# Nanobody variants against UPF0367 protein AM1_1885

The target is UPF0367 protein AM1_1885, from Cyanobacteriota.

Target sequence: MYTIDISLRGTPLGLSVQRKESADAEALYQQVLAAIKSGNPTILEMTCDREPDKKAAVLVNEITAVQLSDKSGGAGAGRAAGFFELGA

Starting nanobody, numbered sequentially: QLQLVESGGGLVQAGGSLRLSCTASGSTGNMGWFRQGPGKEREFVAYITWDGDDTYYADSVKGRFTISRDNAKNTLYLQMNSLKSEDTAVYYCAAQDARIGSDRHVWGKGTRVTVSS

A model of the two together, with the target as the first chain:
Amino acid sequence: MYTIDISLRGTPLGLSVQRKESADAEALYQQVLAAIKSGNPTILEMTCDREPDKKAAVLVNEITAVQLSDKSGGAGAGRAAGFFELGA
Amino acid sequence: QLQLVESGGGLVQAGGSLRLSCTASGSTGNMGWFRQGPGKEREFVAYITWDGDDTYYADSVKGRFTISRDNAKNTLYLQMNSLKSEDTAVYYCAAQDARIGSDRHVWGKGTRVTVSS
Repeated sequence: MYTIDISLRGTPLGLSVQRKESADAEALYQQVLAAIKSGNPTILEMTCDREPDKKAAVLVNEITAVQLSDKSGGAGAGRAAGFFELGA
Repeated sequence: QLQLVESGGGLVQAGGSLRLSCTASGSTGNMGWFRQGPGKEREFVAYITWDGDDTYYADSVKGRFTISRDNAKNTLYLQMNSLKSEDTAVYYCAAQDARIGSDRHVWGKGTRVTVSS
């Protein structure tokens, strides 16, 4: 499993999504970089191989960082792979 | 359903050049080239934005490969110059579909490039 971690402006909450294949993870990483640099599209629809029935939309201009990691090495244990962690 | 067909692979001598093409069955977002060498995992080669304005390259191909696209023909290109034996691989086209903000890529079947010494 490969993890893409997205950090968002103004909140400690982030988005973690996984891809089973390294090629799919690398392609997503490059897509996010291209979107940040170009400002287009303005919205990314994010999905996760671990939770295939869920989607999240992210405003590209609110993304502050993107990280690709090998295996399930996303944010610490309290920020498991998947979509937004709810505050509570 | 978006489909991608690569062409232009073949056998070429080291130091030679080859141009790969990838034709999409419809409009696409960003596109890229990836490759898989013998016994290796598929690796990033080059990526280009939907409008063609920004390009990104793996360090191993910078200065030798050029990615480009022709949106009127729905076609992605990879110009490969100064080829080396380590460039031997199956080259795959990847494309983001045209839906705004989709985070999924479609992959072609690949085209084989063999660089002989």

All structures and outcomes described here are predictions, and none rests on a binding measurement.

## The helical face and the Arg19 site

Trial 1 changes binder Tyr56 to Arg and Gln96 to Leu. The tyrosine rests on target Ala34 and Lys37, and the glutamine on target Gln31. The variant ranks higher and becomes the parent, the design on which further mutations are made. Arg56 hydrogen-bonds to target Gln30 and lies against Leu33, while Leu96 still meets target Gln31. Arginine's reach may suit this helix, although the two contributions cannot be separated here.

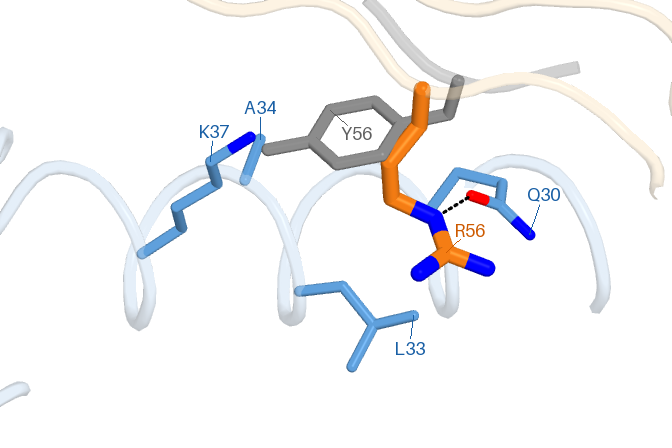
Binder Tyr56 (gray) to Arg (orange), with target Gln30, Leu33, Ala34 and Lys37 in blue. These views use one predicted model apiece and draw its polar contacts as dashes; only those that persist from model to model count as bonds in the text.

Trial 2 combines Tyr47 to Phe with Asp103 to Lys. Binder Tyr47 contacts target Gln30, Gln31 and Ala34, hydrogen-bonding to Gln31. Binder Asp103 forms a salt bridge with target Arg19, touches Met46 and hydrogen-bonds to the side chain and backbone of Thr47. This pair ranks lower. The pose shifts, Phe47 keeps the packing without the hydrogen bond, and Lys103 pairs with target Asp49. That new salt bridge probably cannot replace the aspartate's network.

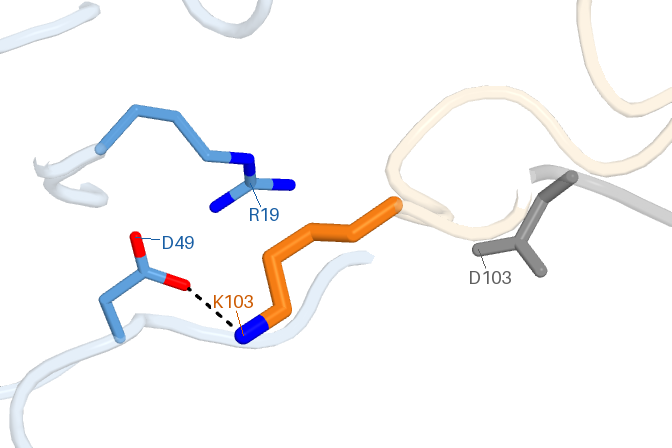
Asp103 to Lys near target Arg19 and Asp49, with the parent laid onto the new pose.

In trial 3, the same residues, facing the helix and target Arg19 respectively, change from Tyr47 to Thr and Asp103 to Tyr. The result ranks far lower, with no reliable placement of the binder. Losing a ring at one site and a charge at the other may be responsible.

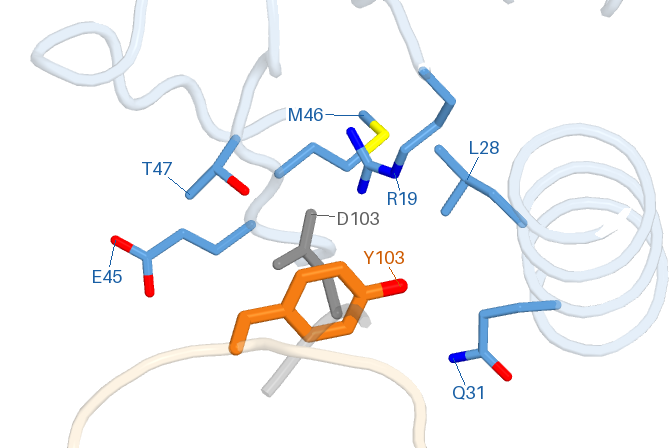
Asp103 to Tyr on the parent's pose, near target Arg19, Met46 and Thr47.

Trial 4 mutates binder Asn30 to Asp and Arg56 to Tyr. The original residues hydrogen-bond to target Gln31 and Gln30, respectively. The ranking is far lower, and the complex is too uncertain to show which mutation is at fault.

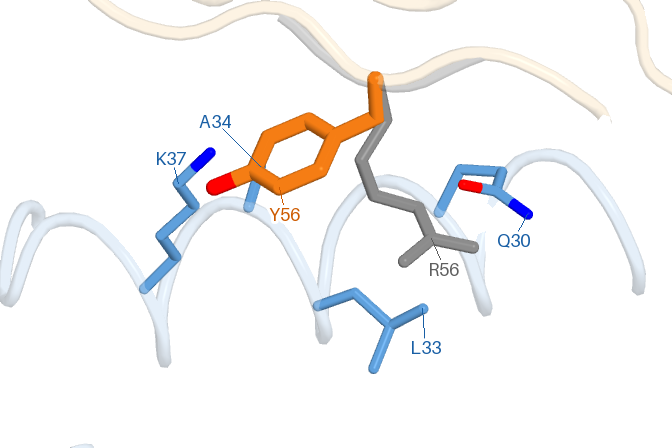
Arg56 to Tyr on the parent's pose, with target Gln30, Leu33, Ala34 and Lys37.

Trial 5 changes binder Leu96, which lies against target Gln31, to Val. It ranks higher and is the new parent. Valine keeps that contact, while binder Asn30 and Thr49 now reach target Ala34, and Thr49 also meets target Ser38. The smaller side chain may let this parent settle closer to the helix.

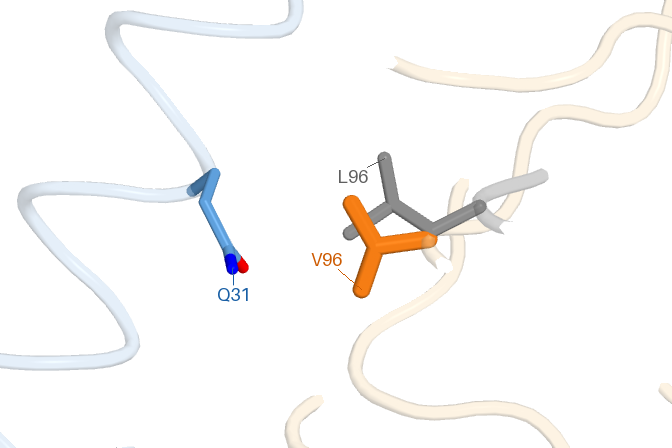
Leu96 to Val, beside target Gln31.

Trial 6 makes Arg56 to Tyr alone, replacing the binder residue that engages target Gln30 and Leu33. This ranks lower. Tyrosine returns to target Ala34 and Lys37, and some of the packing gained in trial 5 disappears. Arginine is thus favored in its own right, plausibly for its hydrogen bond.

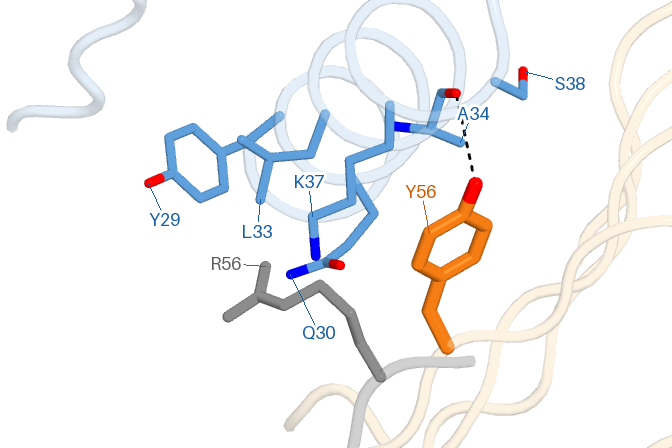
Arg56 to Tyr, with target Gln30, Leu33, Ala34 and Lys37.

Trial 7 changes binder Asp103, the partner of target Arg19 and Thr47, to Leu. The variant ranks far lower and has no dependable binding geometry. Leucine is branched like aspartate but offers neither charge nor side-chain hydrogen bonds, which suggests that shape alone is insufficient.

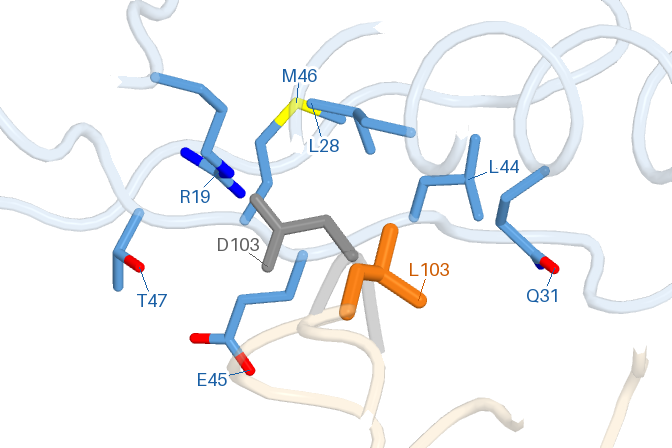
Asp103 to Leu, with target Arg19, Glu45, Met46 and Thr47.

## The CDR2 region and the target helix

Trial 8 mutates binder Asp53, which has no persistent target contact, to Ile. It ranks far lower, and the binder's placement becomes uncertain. Direct contacts do not explain this result.

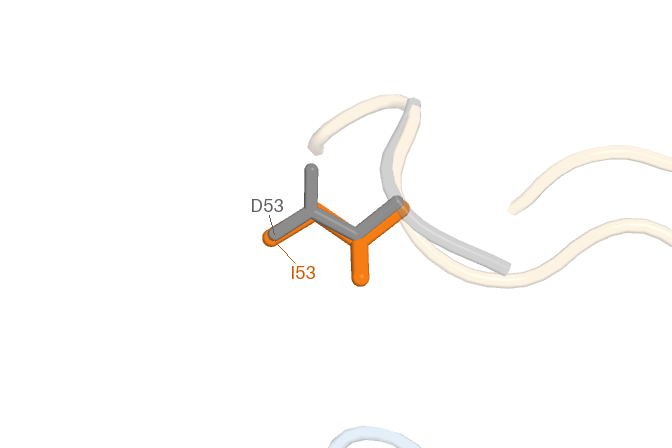
Asp53 to Ile on the parent's pose, with no target residue close enough to draw.

Trial 9 pairs Tyr47 to Gly with Arg56 to Leu. Together these binder residues cover target Gln30, Gln31, Leu33 and Ala34. A far lower rank follows, without a trustworthy pose. Glycine removes the ring and leucine cannot make arginine's hydrogen bond, so either may loosen the modelled hold on the helix.

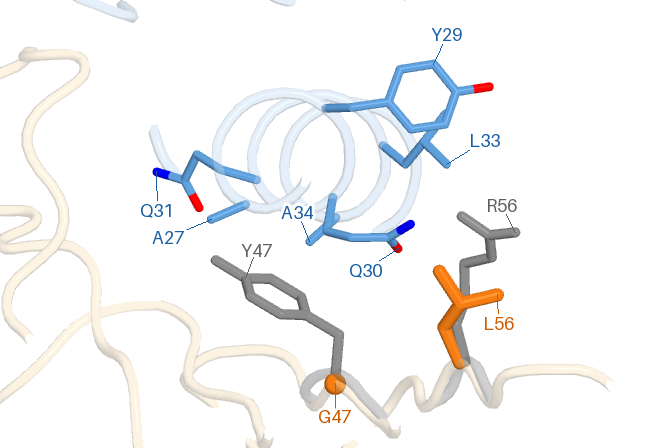
Tyr47 to Gly and Arg56 to Leu on the parent's pose, with target Gln30, Gln31, Leu33 and Ala34.

In trial 10, binder Asp54, which forms a salt bridge with target Lys37, changes to Glu. Although the charge is preserved, the design ranks far lower. The pose moves, Glu54 only grazes target Lys37 and Ser38, and binder Asn30 and Tyr47 lose their hydrogen bonds to target Gln31. The extra methylene apparently misplaces the carboxylate.

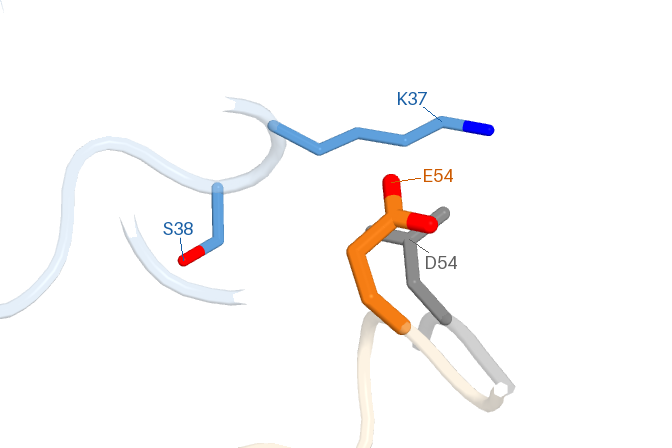
Asp54 to Glu, with target Lys37 and Ser38.

Trial 11 changes binder Asp53, still without a regular target partner, to Gly. This ranks far lower and gives no well-defined complex. Since both a bulky replacement and a flexible one fare badly, aspartate may help shape the loop that presents binder Asp54.

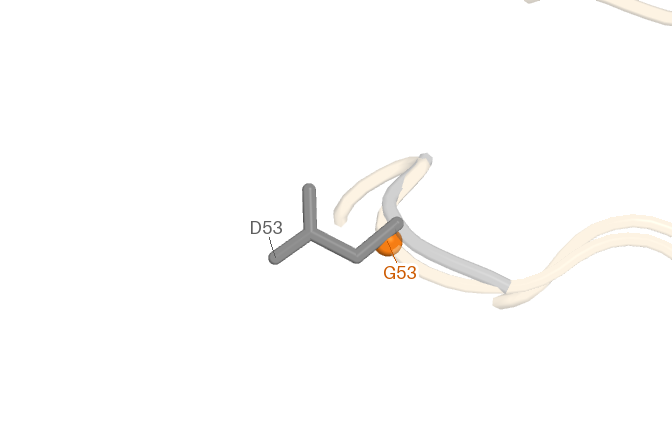
Asp53 to Gly on the parent's pose, with no target residue within drawing range.

## CDR3 and the surface around target Gln31

Trial 12 combines Asn30 to Asp with Gly101 to Pro. Binder Asn30 hydrogen-bonds to target Gln31 and touches Ala34, while binder Gly101 shares a backbone hydrogen bond with target Glu45. The combination ranks lower. Asp30 only brushes the helix, Pro101 has no stable contact, and binder Tyr47 loses its hydrogen bond to target Gln31. Both mutations remove a hydrogen-bond donor, but this trial cannot assign the loss to either.

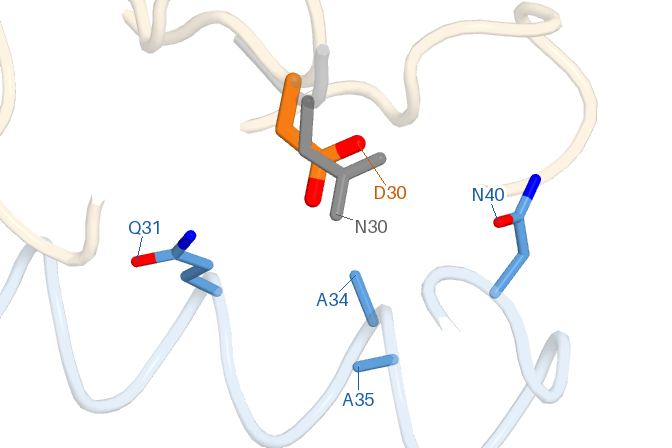
Asn30 to Asp, with target Gln31, Ala34, Ala35 and Asn40.

Trial 13 mutates binder Arg104 to Trp. The arginine forms a salt bridge with target Asp49 and a hydrogen bond with Thr47, while lying near the like charge of target Arg19. The mutant ranks far lower and cannot be placed reliably. Arginine's polar contacts probably outweigh any repulsion, and the indole may also fit poorly.

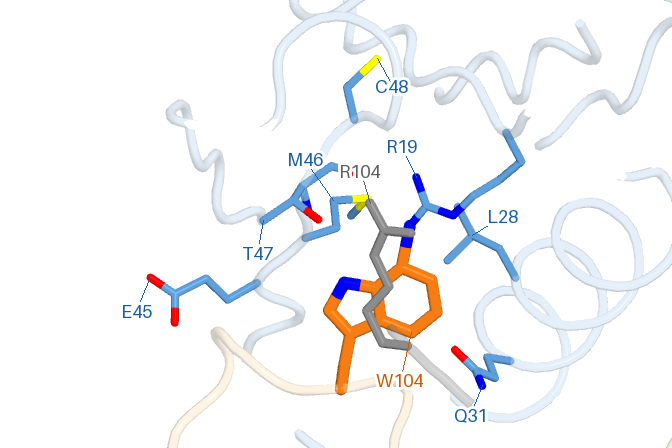
Arg104 to Trp, with target Arg19, Met46, Thr47 and Cys48.

Trial 14 changes binder Val96 to Leu and Gly101 to Pro. Valine touches target Gln31, and glycine bonds to the backbone of target Glu45. The variant ranks higher and replaces the parent. Leu96 retains its neighbor, Pro101 only skims target Glu45, and binder Glu41 gains a hydrogen bond to target Tyr2. Binder Asn30 and Tyr47 lose theirs to target Gln31, so those bonds appear dispensable.

Only Pro101 distinguishes this design from the trial 1 variant, so proline helps when position 96 is leucine, perhaps by stiffening the loop. The drop in trial 12 may therefore reflect Asp30, or a poor match between Pro101 and Val96.

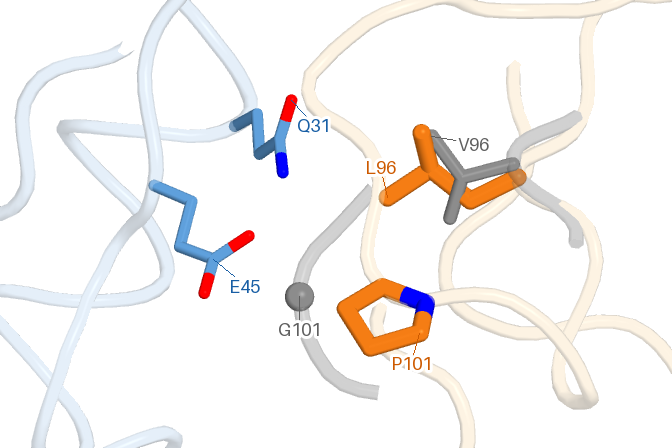
Gly101 to Pro and Val96 to Leu near target Gln31 and Glu45, with the earlier binder laid onto the new pose.

Trial 15 makes Asp54 to Asn and Asp103 to Ser, at the binder's salt bridges to target Lys37 and Arg19. It ranks far lower. Asn54 still touches target Lys37, and Ser103 hydrogen-bonds to the backbone of target Glu45, but both salt bridges are gone. Neutral contacts seem a poor substitute, though each mutation's share is unknown.

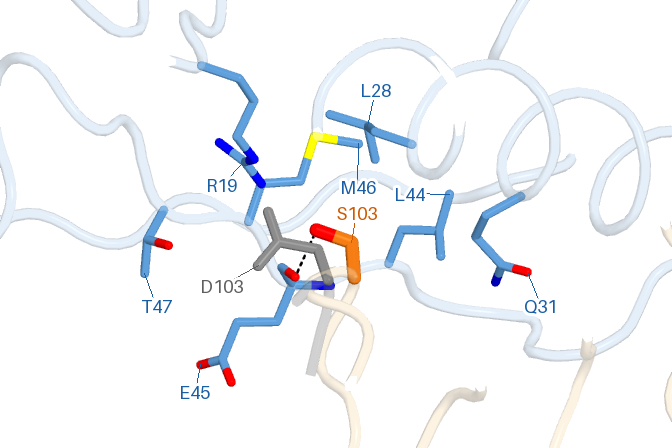
Asp103 to Ser, with target Arg19, Glu45, Met46 and Thr47.

Trial 16 changes binder Thr49 to Met and Leu96 to Tyr. Threonine now scarcely reaches target Ala34, and leucine sits against target Gln31. The pair ranks far lower, leaving the pose unresolved. One or both larger side chains may crowd the helix.

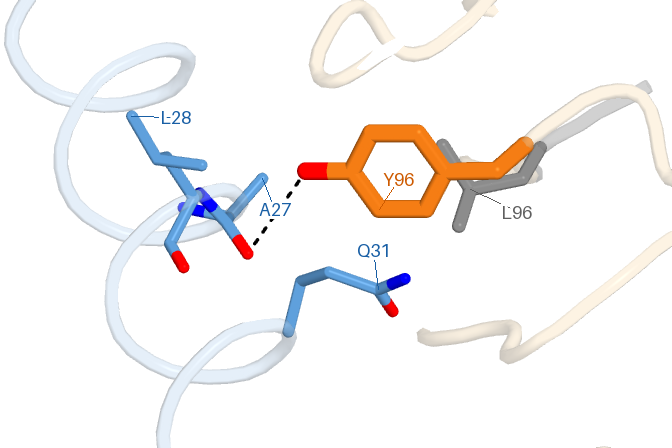
Leu96 to Tyr, with target Ala27, Leu28 and Gln31.

In trial 17, binder Asp103, bonded to target Arg19 and Thr47, changes to Asn. The rank is far lower. Asn103 instead hydrogen-bonds to target Gln31 and the backbone of Glu45, and binder His105 loses contact with target Gln31. Because asparagine nearly matches aspartate in size, the charged carboxylate is probably what this site needs.

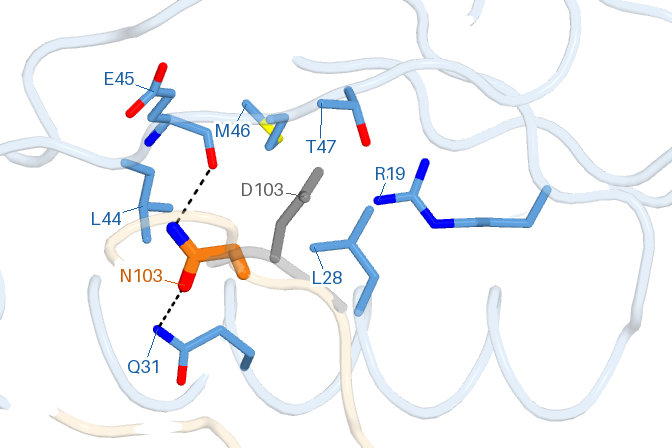
Asp103 to Asn, with target Arg19, Gln31, Glu45 and Thr47.

Trial 18 mutates binder Asp103 to Ile within the same network of target Arg19, Met46 and Thr47. It ranks far lower, with no credible docking arrangement. As with leucine, a hydrocarbon side chain presumably leaves the polar partners unsatisfied.

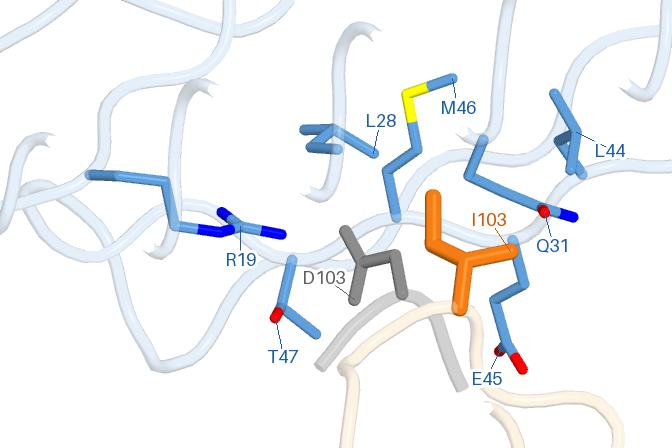
Asp103 to Ile, with target Arg19, Glu45, Met46 and Thr47.

## The whole interface

The best design comes from trial 14 and carries Tyr56 to Arg, Gln96 to Leu and Gly101 to Pro. It ranks far higher than the start, and its interface is predicted with moderate confidence.

Its sequence: QLQLVESGGGLVQAGGSLRLSCTASGSTGNMGWFRQGPGKEREFVAYITWDGDDTRYADSVKGRFTISRDNAKNTLYLQMNSLKSEDTAVYYCAALDARIPSDRHVWGKGTRVTVSS

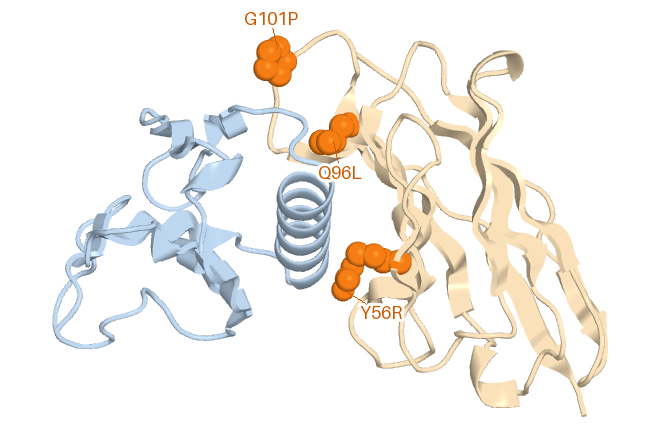
The final complex, with the target pale blue, the binder pale orange and side chains that differ from the start as orange spheres.

The predictions favor a binder with precisely placed charges. Binder Asp103 engages target Arg19 and Thr47, and every variant replacing it ranks lower. Binder Arg104 pairs with target Asp49, and binder Asp54 with target Lys37, where the shorter acid is preferred. Aspartate is also favored at binder position 53, despite lacking a steady contact.

Along the target helix, the models favor Arg over Tyr at binder position 56 and a modest aliphatic residue at 96, best as Leu together with Pro101. Binder Tyr47 packs against target Gln30 and Gln31, although it is only ever mutated alongside another residue. Binder Phe34, Phe44, His105 and Trp107 also cover the helix but remain untested.

For predicted binding, the changes to avoid are neutralizing or reversing the charge at binder position 103, lengthening the acid at 54, placing Trp at 104, and placing Ile or Gly at 53. Paired mutations also argue, less firmly, against Asp at 30, small residues at 47 and added bulk at 49 and 96.